The target was a tail assembly chaperone from Leucobacter. The site was a largely helical surface, with a hydrophobic patch beside charged residues and a neighbouring strand.

Target sequence: MTETTRTKSAKKPADHKPANTATVKVKYAGAEFEVPVGAASSARLLRLLEKNAIAAAIERLIGDDGYDRLLDAIEDGFGTDDMEKVAEFLGKALEAAGAKN

Starting antibody Fv: VH: EVQLVESGGGVVQPGGSLRLSCAASGFIFIVTNMHWVRQAPGKGLEWVSVIKWFENKKYYADSVKGRFSISRDDSKNSLYLQMNSLRTEDTALYYCAKVDYYQPEDSPYLTSYLGVWGQGTTVTVSS VL: QSVLTQPPSASGTPGQRVTISCSGSSSKIERIGINWYQQLPGTAPKLLIYSNNERASGVPDRFSGSKSGTSASLAISGLQSEDEADYYCAADENGRSVVFGGGTKLTVL

The two are predicted to dock like this:
Amino acid sequence: MTETTRTKSAKKPADHKPANTATVKVKYAGAEFEVPVGAASSARLLRLLEKNAIAAAIERLIGDDGYDRLLDAIEDGFGTDDMEKVAEFLGKALEAAGAKN
Amino acid sequence: EVQLVESGGGVVQPGGSLRLSCAASGFIFIVTNMHWVRQAPGKGLEWVSVIKWFENKKYYADSVKGRFSISRDDSKNSLYLQMNSLRTEDTALYYCAKVDYYQPEDSPYLTSYLGVWGQGTTVTVSS
Amino acid sequence: QSVLTQPPSASGTPGQRVTISCSGSSSKIERIGINWYQQLPGTAPKLLIYSNNERASGVPDRFSGSKSGTSASLAISGLQSEDEADYYCAADENGRSVVFGGGTKLTVL
Repeated sequence: MTETTRTKSAKKPADHKPANTATVKVKYAGAEFEVPVGAASSARLLRLLEKNAIAAAIERLIGDDGYDRLLDAIEDGFGTDDMEKVAEFLGKALEAAGAKN
Repeated sequence: EVQLVESGGGVVQPGGSLRLSCAASGFIFIVTNMHWVRQAPGKGLEWVSVIKWFENKKYYADSVKGRFSISRDDSKNSLYLQMNSLRTEDTALYYCAKVDYYQPEDSPYLTSYLGVWGQGTTVTVSS
Repeated sequence: QSVLTQPPSASGTPGQRVTISCSGSSSKIERIGINWYQQLPGTAPKLLIYSNNERASGVPDRFSGSKSGTSASLAISGLQSEDEADYYCAADENGRSVVFGGGTKLTVL
């Protein structure tokens, strides 16, 4: 008997079965990332942002592999992995995720 | 919907001070860069200041540097402009504006633009 | 410190095509997306074009933008009386400032 949850974090496979989570594509630094629609309404994400937990917020949005890809794209495009670029991505990603709701 | 509402304008004498406010709603303010832009009567748009959410970095036009101070309160979704040592040349309609982004296909650089503007609050500095 | 230069005025009659130029003083403008803002009389500016040639939501396709080198252009085809407004080009310089052109007052005759 599966639980009744309809949305699932990629980090909790036992949480529920495949809640289809629509995504929006976000381009940054010549790469493309899938960000969950409705991420901008997440209370857990807001708490991370209030704590200035930028890495955790990005990992919540695009996963650990997504974050590594983001850093690689930033280095390829700008020559260094600059946290200001990471922050810029975060702002853009959340804008895009909110615009689709 | 995204909304920006400015307040705090008024009439002051030269040398006086005013504090403008911009109430924001409809977006995640805490990760958003915000600008002040002004327009003197009958004149064009003049950029005044920006506050970036990352590390709260602040930048000012030369015409206001040392006299104006931009700030934000993320718990209240509010942007502020403290204006000191006001001059008649500061008479203008003051807008707050929200930064939005676009990623061109052929460049790693984002285009940044002022996607949403408030209606403005009027500051008149006269003797 | 880039400068964006626009003609102070432009005019046309209904149905015509009008262009408004925006010339950048610095080669840095070649890599920066040029934005255009429309300001109708008595109203706040609103976004019209971003990233040289992208229309903002709700903007009719008779508005178009282009850029070549350090020069950008706003074109309005099928000119209508409600297009009478001030038009500003702008560039965001590294998130540290915004440069506005001086503005162009468009009159529809």

A structure prediction model supplied every structure and outcome here, and none was measured. Numbering ran sequentially along each chain, and all mutations were in heavy-chain CDR loops. Each trial started from the best design so far, the incumbent.

## Trial 1: Y101M+L110P

In CDR-H3, heavy-chain Y101 lay against target E88 and K92, and L110 against both of those and Y28. The variant was predicted to bind better and became the incumbent. M101 added target Y28 and a backbone hydrogen bond to K92, while P110 only grazed the surface. Flexible methionine may have used space the leucine had vacated.

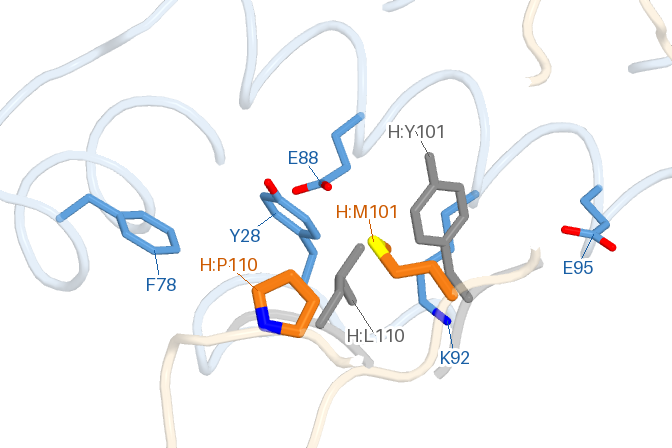
Heavy-chain Y101M+L110P near target Y28, E88 and K92, with old side chains gray, new ones orange and target residues blue. In every panel, a dashed line is a polar contact in that particular model; the description keeps to bonds found in a majority of the models.

## Trial 2: G26Q+Q103F

Heavy-chain G26 in CDR-H1 brushed target K100, while Q103 in CDR-H3 touched K27 and Y28 and hydrogen-bonded to the A29 backbone. Predicted binding worsened. Q26 added nothing, and F103 met target Y28 and K92 as heavy-chain M101 lost its packing there. A ring probably could not replace glutamine's hydrogen bond.

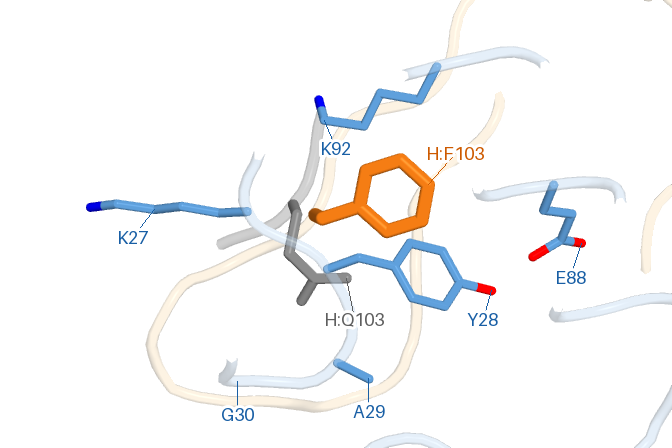
Heavy-chain Q103F beside target K27, Y28, A29 and K92.

## Trial 3: F54W+Q103R

In CDR-H2, heavy-chain F54 covered target M83, E84 and A87; Q103 held the strand. This design was far less likely to bind, by the model. W54 added target I54, and R103 traded the A29 bond for a salt bridge to E88. Losing that bond or enlarging the ring could each have been costly.

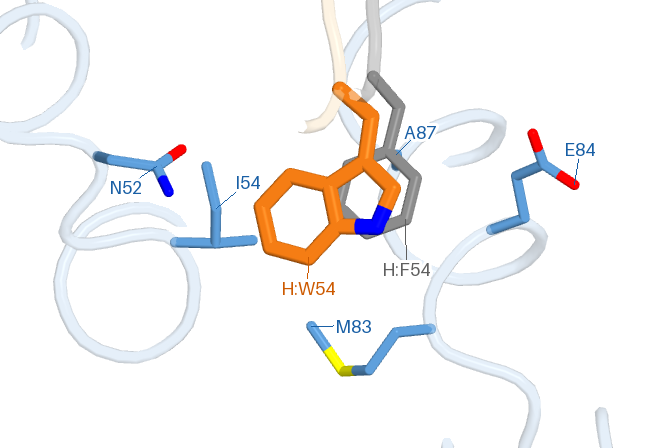
Heavy-chain F54W among target I54, M83, E84 and A87.

## Trial 4: I30R+M101Y

Heavy-chain I30 in CDR-H1 rested on target L49 and E50, and M101 on Y28, E88 and K92. The pair was predicted to bind worse. R30 hydrogen-bonded to target N52 and the L49 backbone, while Y101 kept only E88. Lost packing may have outweighed the new bonds.

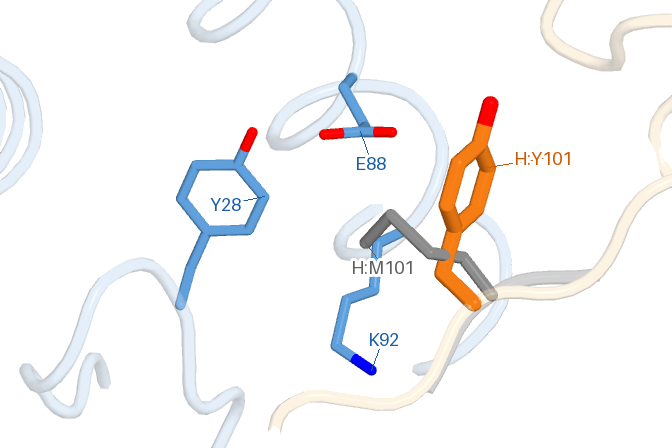
Heavy-chain M101Y near target Y28, E88 and K92.

## Trial 5: G26T+V31I

In CDR-H1, heavy-chain G26 skimmed target K100, and V31 sat against L49, G91 and L94. Binding became less likely, by the model. T26 grazed target A99 and I31 kept valine's partners, so the contacts left the decline unexplained.

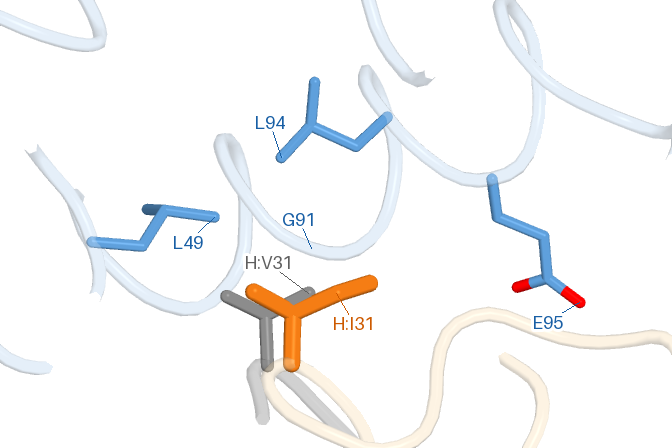
Heavy-chain V31I against target L49, G91 and L94.

## Trial 6: P108S+P110L

In CDR-H3, heavy-chain P108 lay on target G77 and F78, while P110 brushed F78 and E88. The prediction was for worse binding. S108 hydrogen-bonded to the target G77 backbone but left F78. L110 reached target Y28 and E88, while heavy-chain M101 lost its Y28 contact and K92 bond. Serine may have been too small and polar to cover the aromatic ring.

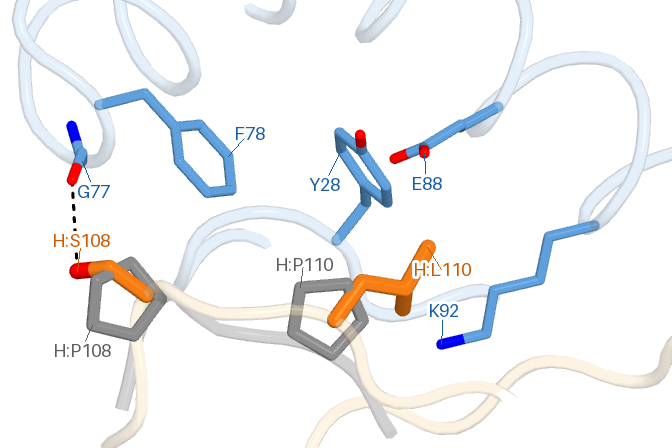
Heavy-chain P108S+P110L with target Y28, G77, F78 and E88.

## Trial 7: K52Y+P108F

Heavy-chain K52 in CDR-H2 formed a salt bridge with target E84, and P108 touched G77 and F78. The model rated this variant less likely to bind. F108 added target A29 and G30, but Y52 hardly reached E84. Losing the charge pair plausibly cost more than any extra packing repaid.

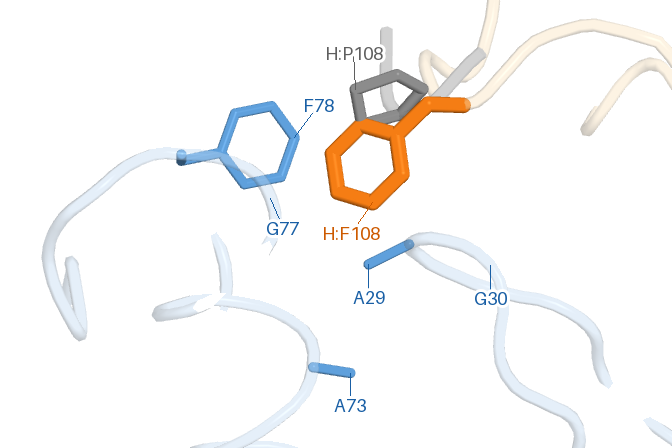
Heavy-chain P108F near target A29, G30, G77 and F78.

## Trial 8: F27K+F54P

Heavy-chain F27 in CDR-H1 had no consistent target contact, whereas F54 covered target M83, E84 and A87. Predicted binding was far worse. The model could not place the antibody reliably, so no new contacts could be read. Either mutation might have distorted its loop.

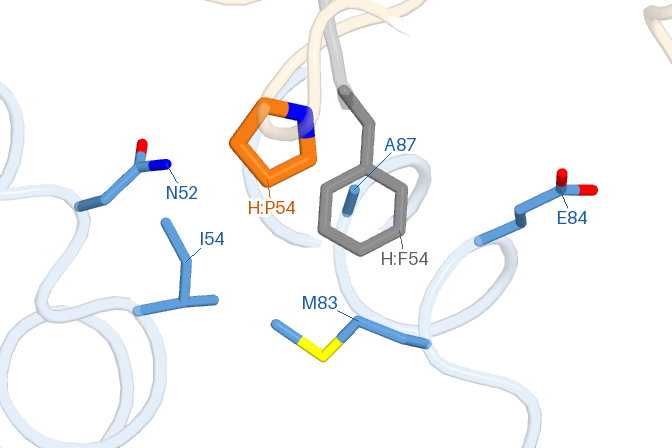
Heavy-chain F54P with target M83, E84 and A87.

## Trial 9: I30M+Y102S

Heavy-chain I30 touched target L49 and E50, and Y102 in CDR-H3 grazed K92. The variant was predicted to bind about equally well, and the incumbent stayed. M30 added target L46 and S102 still grazed K92, while heavy-chain M101 and Q103 lost packing against target Y28. Gains and losses may have cancelled.

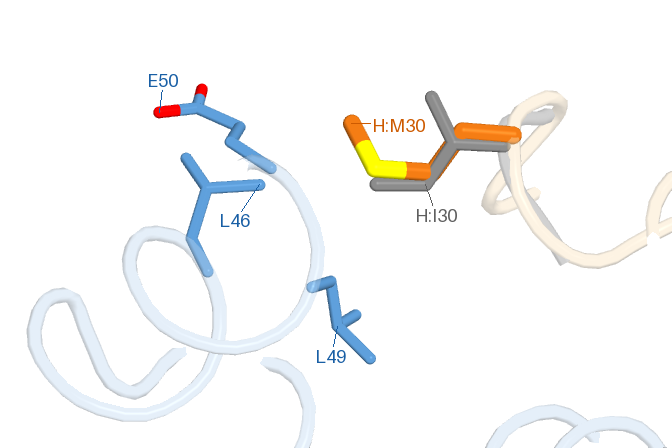
Heavy-chain I30M beside target L46, L49 and E50.

## Trial 10: K57R+P110L

In CDR-H2, heavy-chain K57 paired with target E84; P110 skimmed F78 and E88. The modelled likelihood of binding hardly moved, and neither mutation was kept. R57 preserved the salt bridge. L110 gained target Y28, E88 and K92 as heavy-chain M101 lost its Y28 contact and K92 bond, suggesting that the two positions competed for one surface.

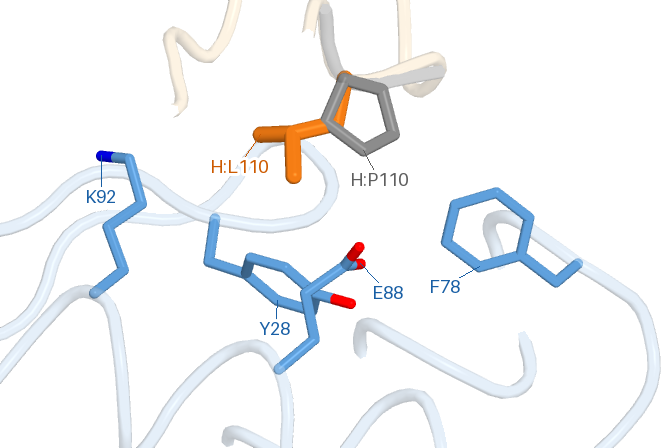
Heavy-chain P110L near target Y28, F78, E88 and K92.

## Trial 11: F27W+Q103E

Heavy-chain F27 lacked a stable target partner, while Q103 engaged target K27, Y28 and A29. This combination was predicted to bind worse. W27 found no partner either. E103 hydrogen-bonded along the target backbone from Y28 to G30, but heavy-chain E105 lost its salt bridge to K27, and M101 its bond to K92. Partly burying a charge may have carried a penalty.

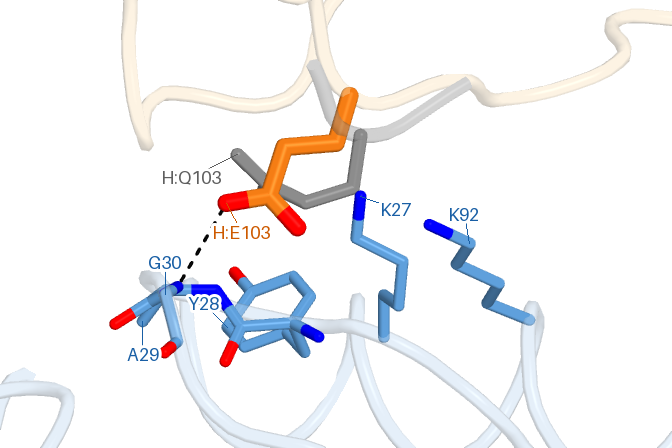
Heavy-chain Q103E along target K27, Y28, A29 and G30.

## Trial 12: I28L+P108V

Heavy-chain I28 in CDR-H1 contacted target A40 and L94, and P108 contacted G77 and F78. By the model, this design was more likely to bind, and it became the incumbent. L28 kept only target L94, while V108 added A29; heavy-chain M101 lost its K92 bond. Valine may have bridged the nonpolar surface better, though neither mutation was tested alone.

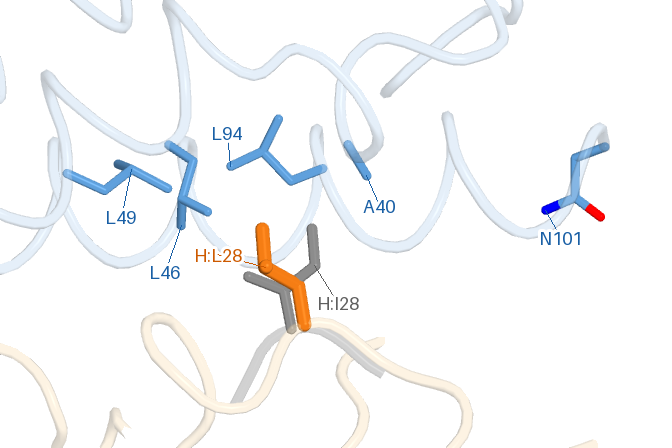
Heavy-chain I28L among target A40, L46 and L94.

## Trial 13: F54L+D100E

Heavy-chain F54 rested on target M83, E84 and A87, while D100 in CDR-H3 sat near the similarly charged E95. Worse binding was predicted. L54 kept the same partners, E100 kept the repulsion, and heavy-chain M101 regained its bond to target K92. The contacts gave no clear cause, although leucine offered less surface than the ring.

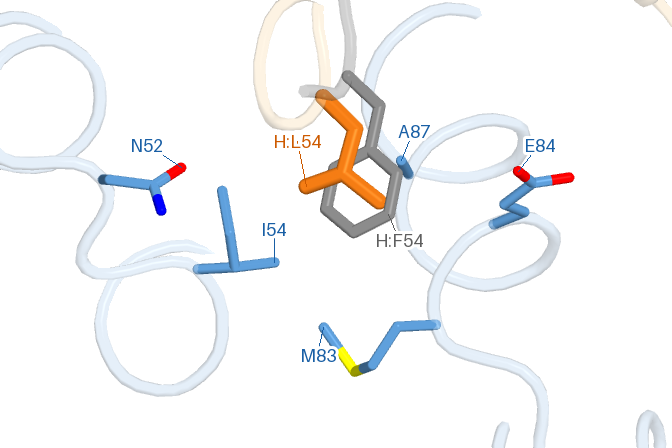
Heavy-chain F54L beside target M83, E84 and A87.

## Trial 14: P110Q+S112Y

In CDR-H3, heavy-chain P110 lightly touched target F78 and E88, and S112 made no lasting contact. The pair was predicted to bind better and was carried forward. Q110 lay against target Y28 and K92, hydrogen-bonding to the lysine, while Y112 both touched and hydrogen-bonded to E88. Heavy-chain Q103 gained bonds to the target Y28 and G30 backbone, though E105 lost its salt bridge. Side chains able to both pack and hydrogen-bond probably suited this charged surface.

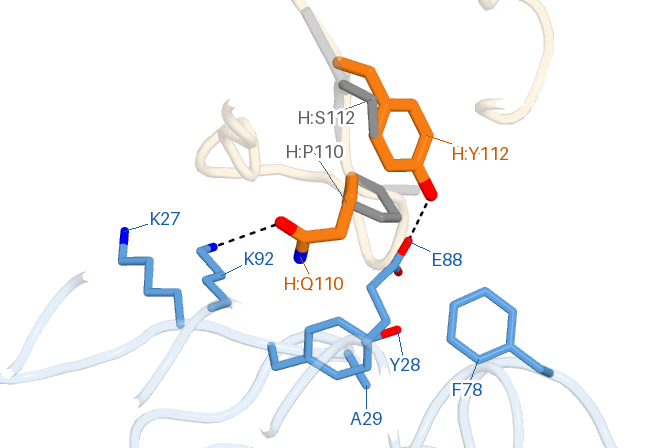
Heavy-chain P110Q+S112Y near target Y28, E88 and K92.

## Trial 15: M101E+Q110Y

Heavy-chain M101 lay across target E88 and K92, and Q110 engaged Y28 and K92. The variant was less likely to bind, by the model. E101 made a backbone hydrogen bond to target K92 but lost methionine's packing and brought negative charge near E95. Y110 added target E88 and swapped the K92 bond for one to the K27 backbone. Charge repulsion was a plausible cause.

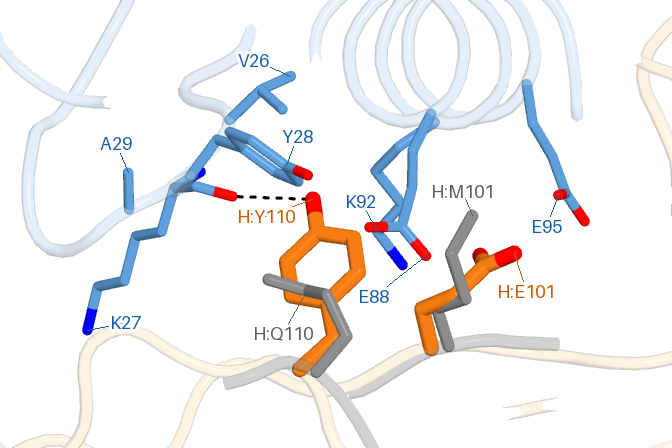
Heavy-chain M101E+Q110Y with target K27, Y28, E88, K92 and E95.

## What the target wanted

The best design came from trial 14, carried heavy-chain I28L+Y101M+P108V+L110Q+S112Y, and was predicted to bind far better than the start.

Final antibody Fv: VH: EVQLVESGGGVVQPGGSLRLSCAASGFLFIVTNMHWVRQAPGKGLEWVSVIKWFENKKYYADSVKGRFSISRDDSKNSLYLQMNSLRTEDTALYYCAKVDMYQPEDSVYQTYYLGVWGQGTTVTVSS VL: QSVLTQPPSASGTPGQRVTISCSGSSSKIERIGINWYQQLPGTAPKLLIYSNNERASGVPDRFSGSKSGTSASLAISGLQSEDEADYYCAADENGRSVVFGGGTKLTVL

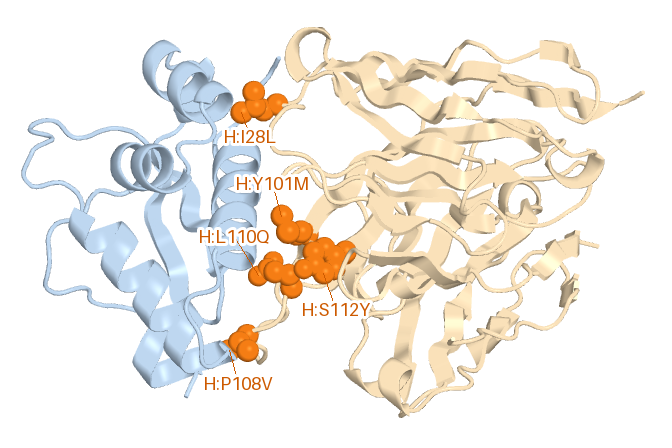
The final complex, with the target pale blue, the antibody pale orange and mutated side chains as orange spheres.

The heavy chain carried the modelled interface, and because mutations came in pairs, preferences at single positions remained inferences. The predictions favored aliphatic side chains at heavy-chain 28, 30 and 31 against the target patch of L46, L49 and L94. They also favored keeping aromatic W53 and F54 around target A87, and positive K52 and K98 opposite target E84 and E95.

In CDR-H3, they favored methionine at 101 across target E88 and K92, neutral glutamine at 103 along the strand's backbone, and a compact hydrophobic residue at 108, which joined heavy-chain Y109 on target F78. At 110 and 112 they favored side chains that both packed and hydrogen-bonded, to target K92 and E88 respectively.

The predictions argued against replacing heavy-chain F54 or Q103, breaking the K52 salt bridge, or adding negative charge near target E95, even when the variant gained other contacts.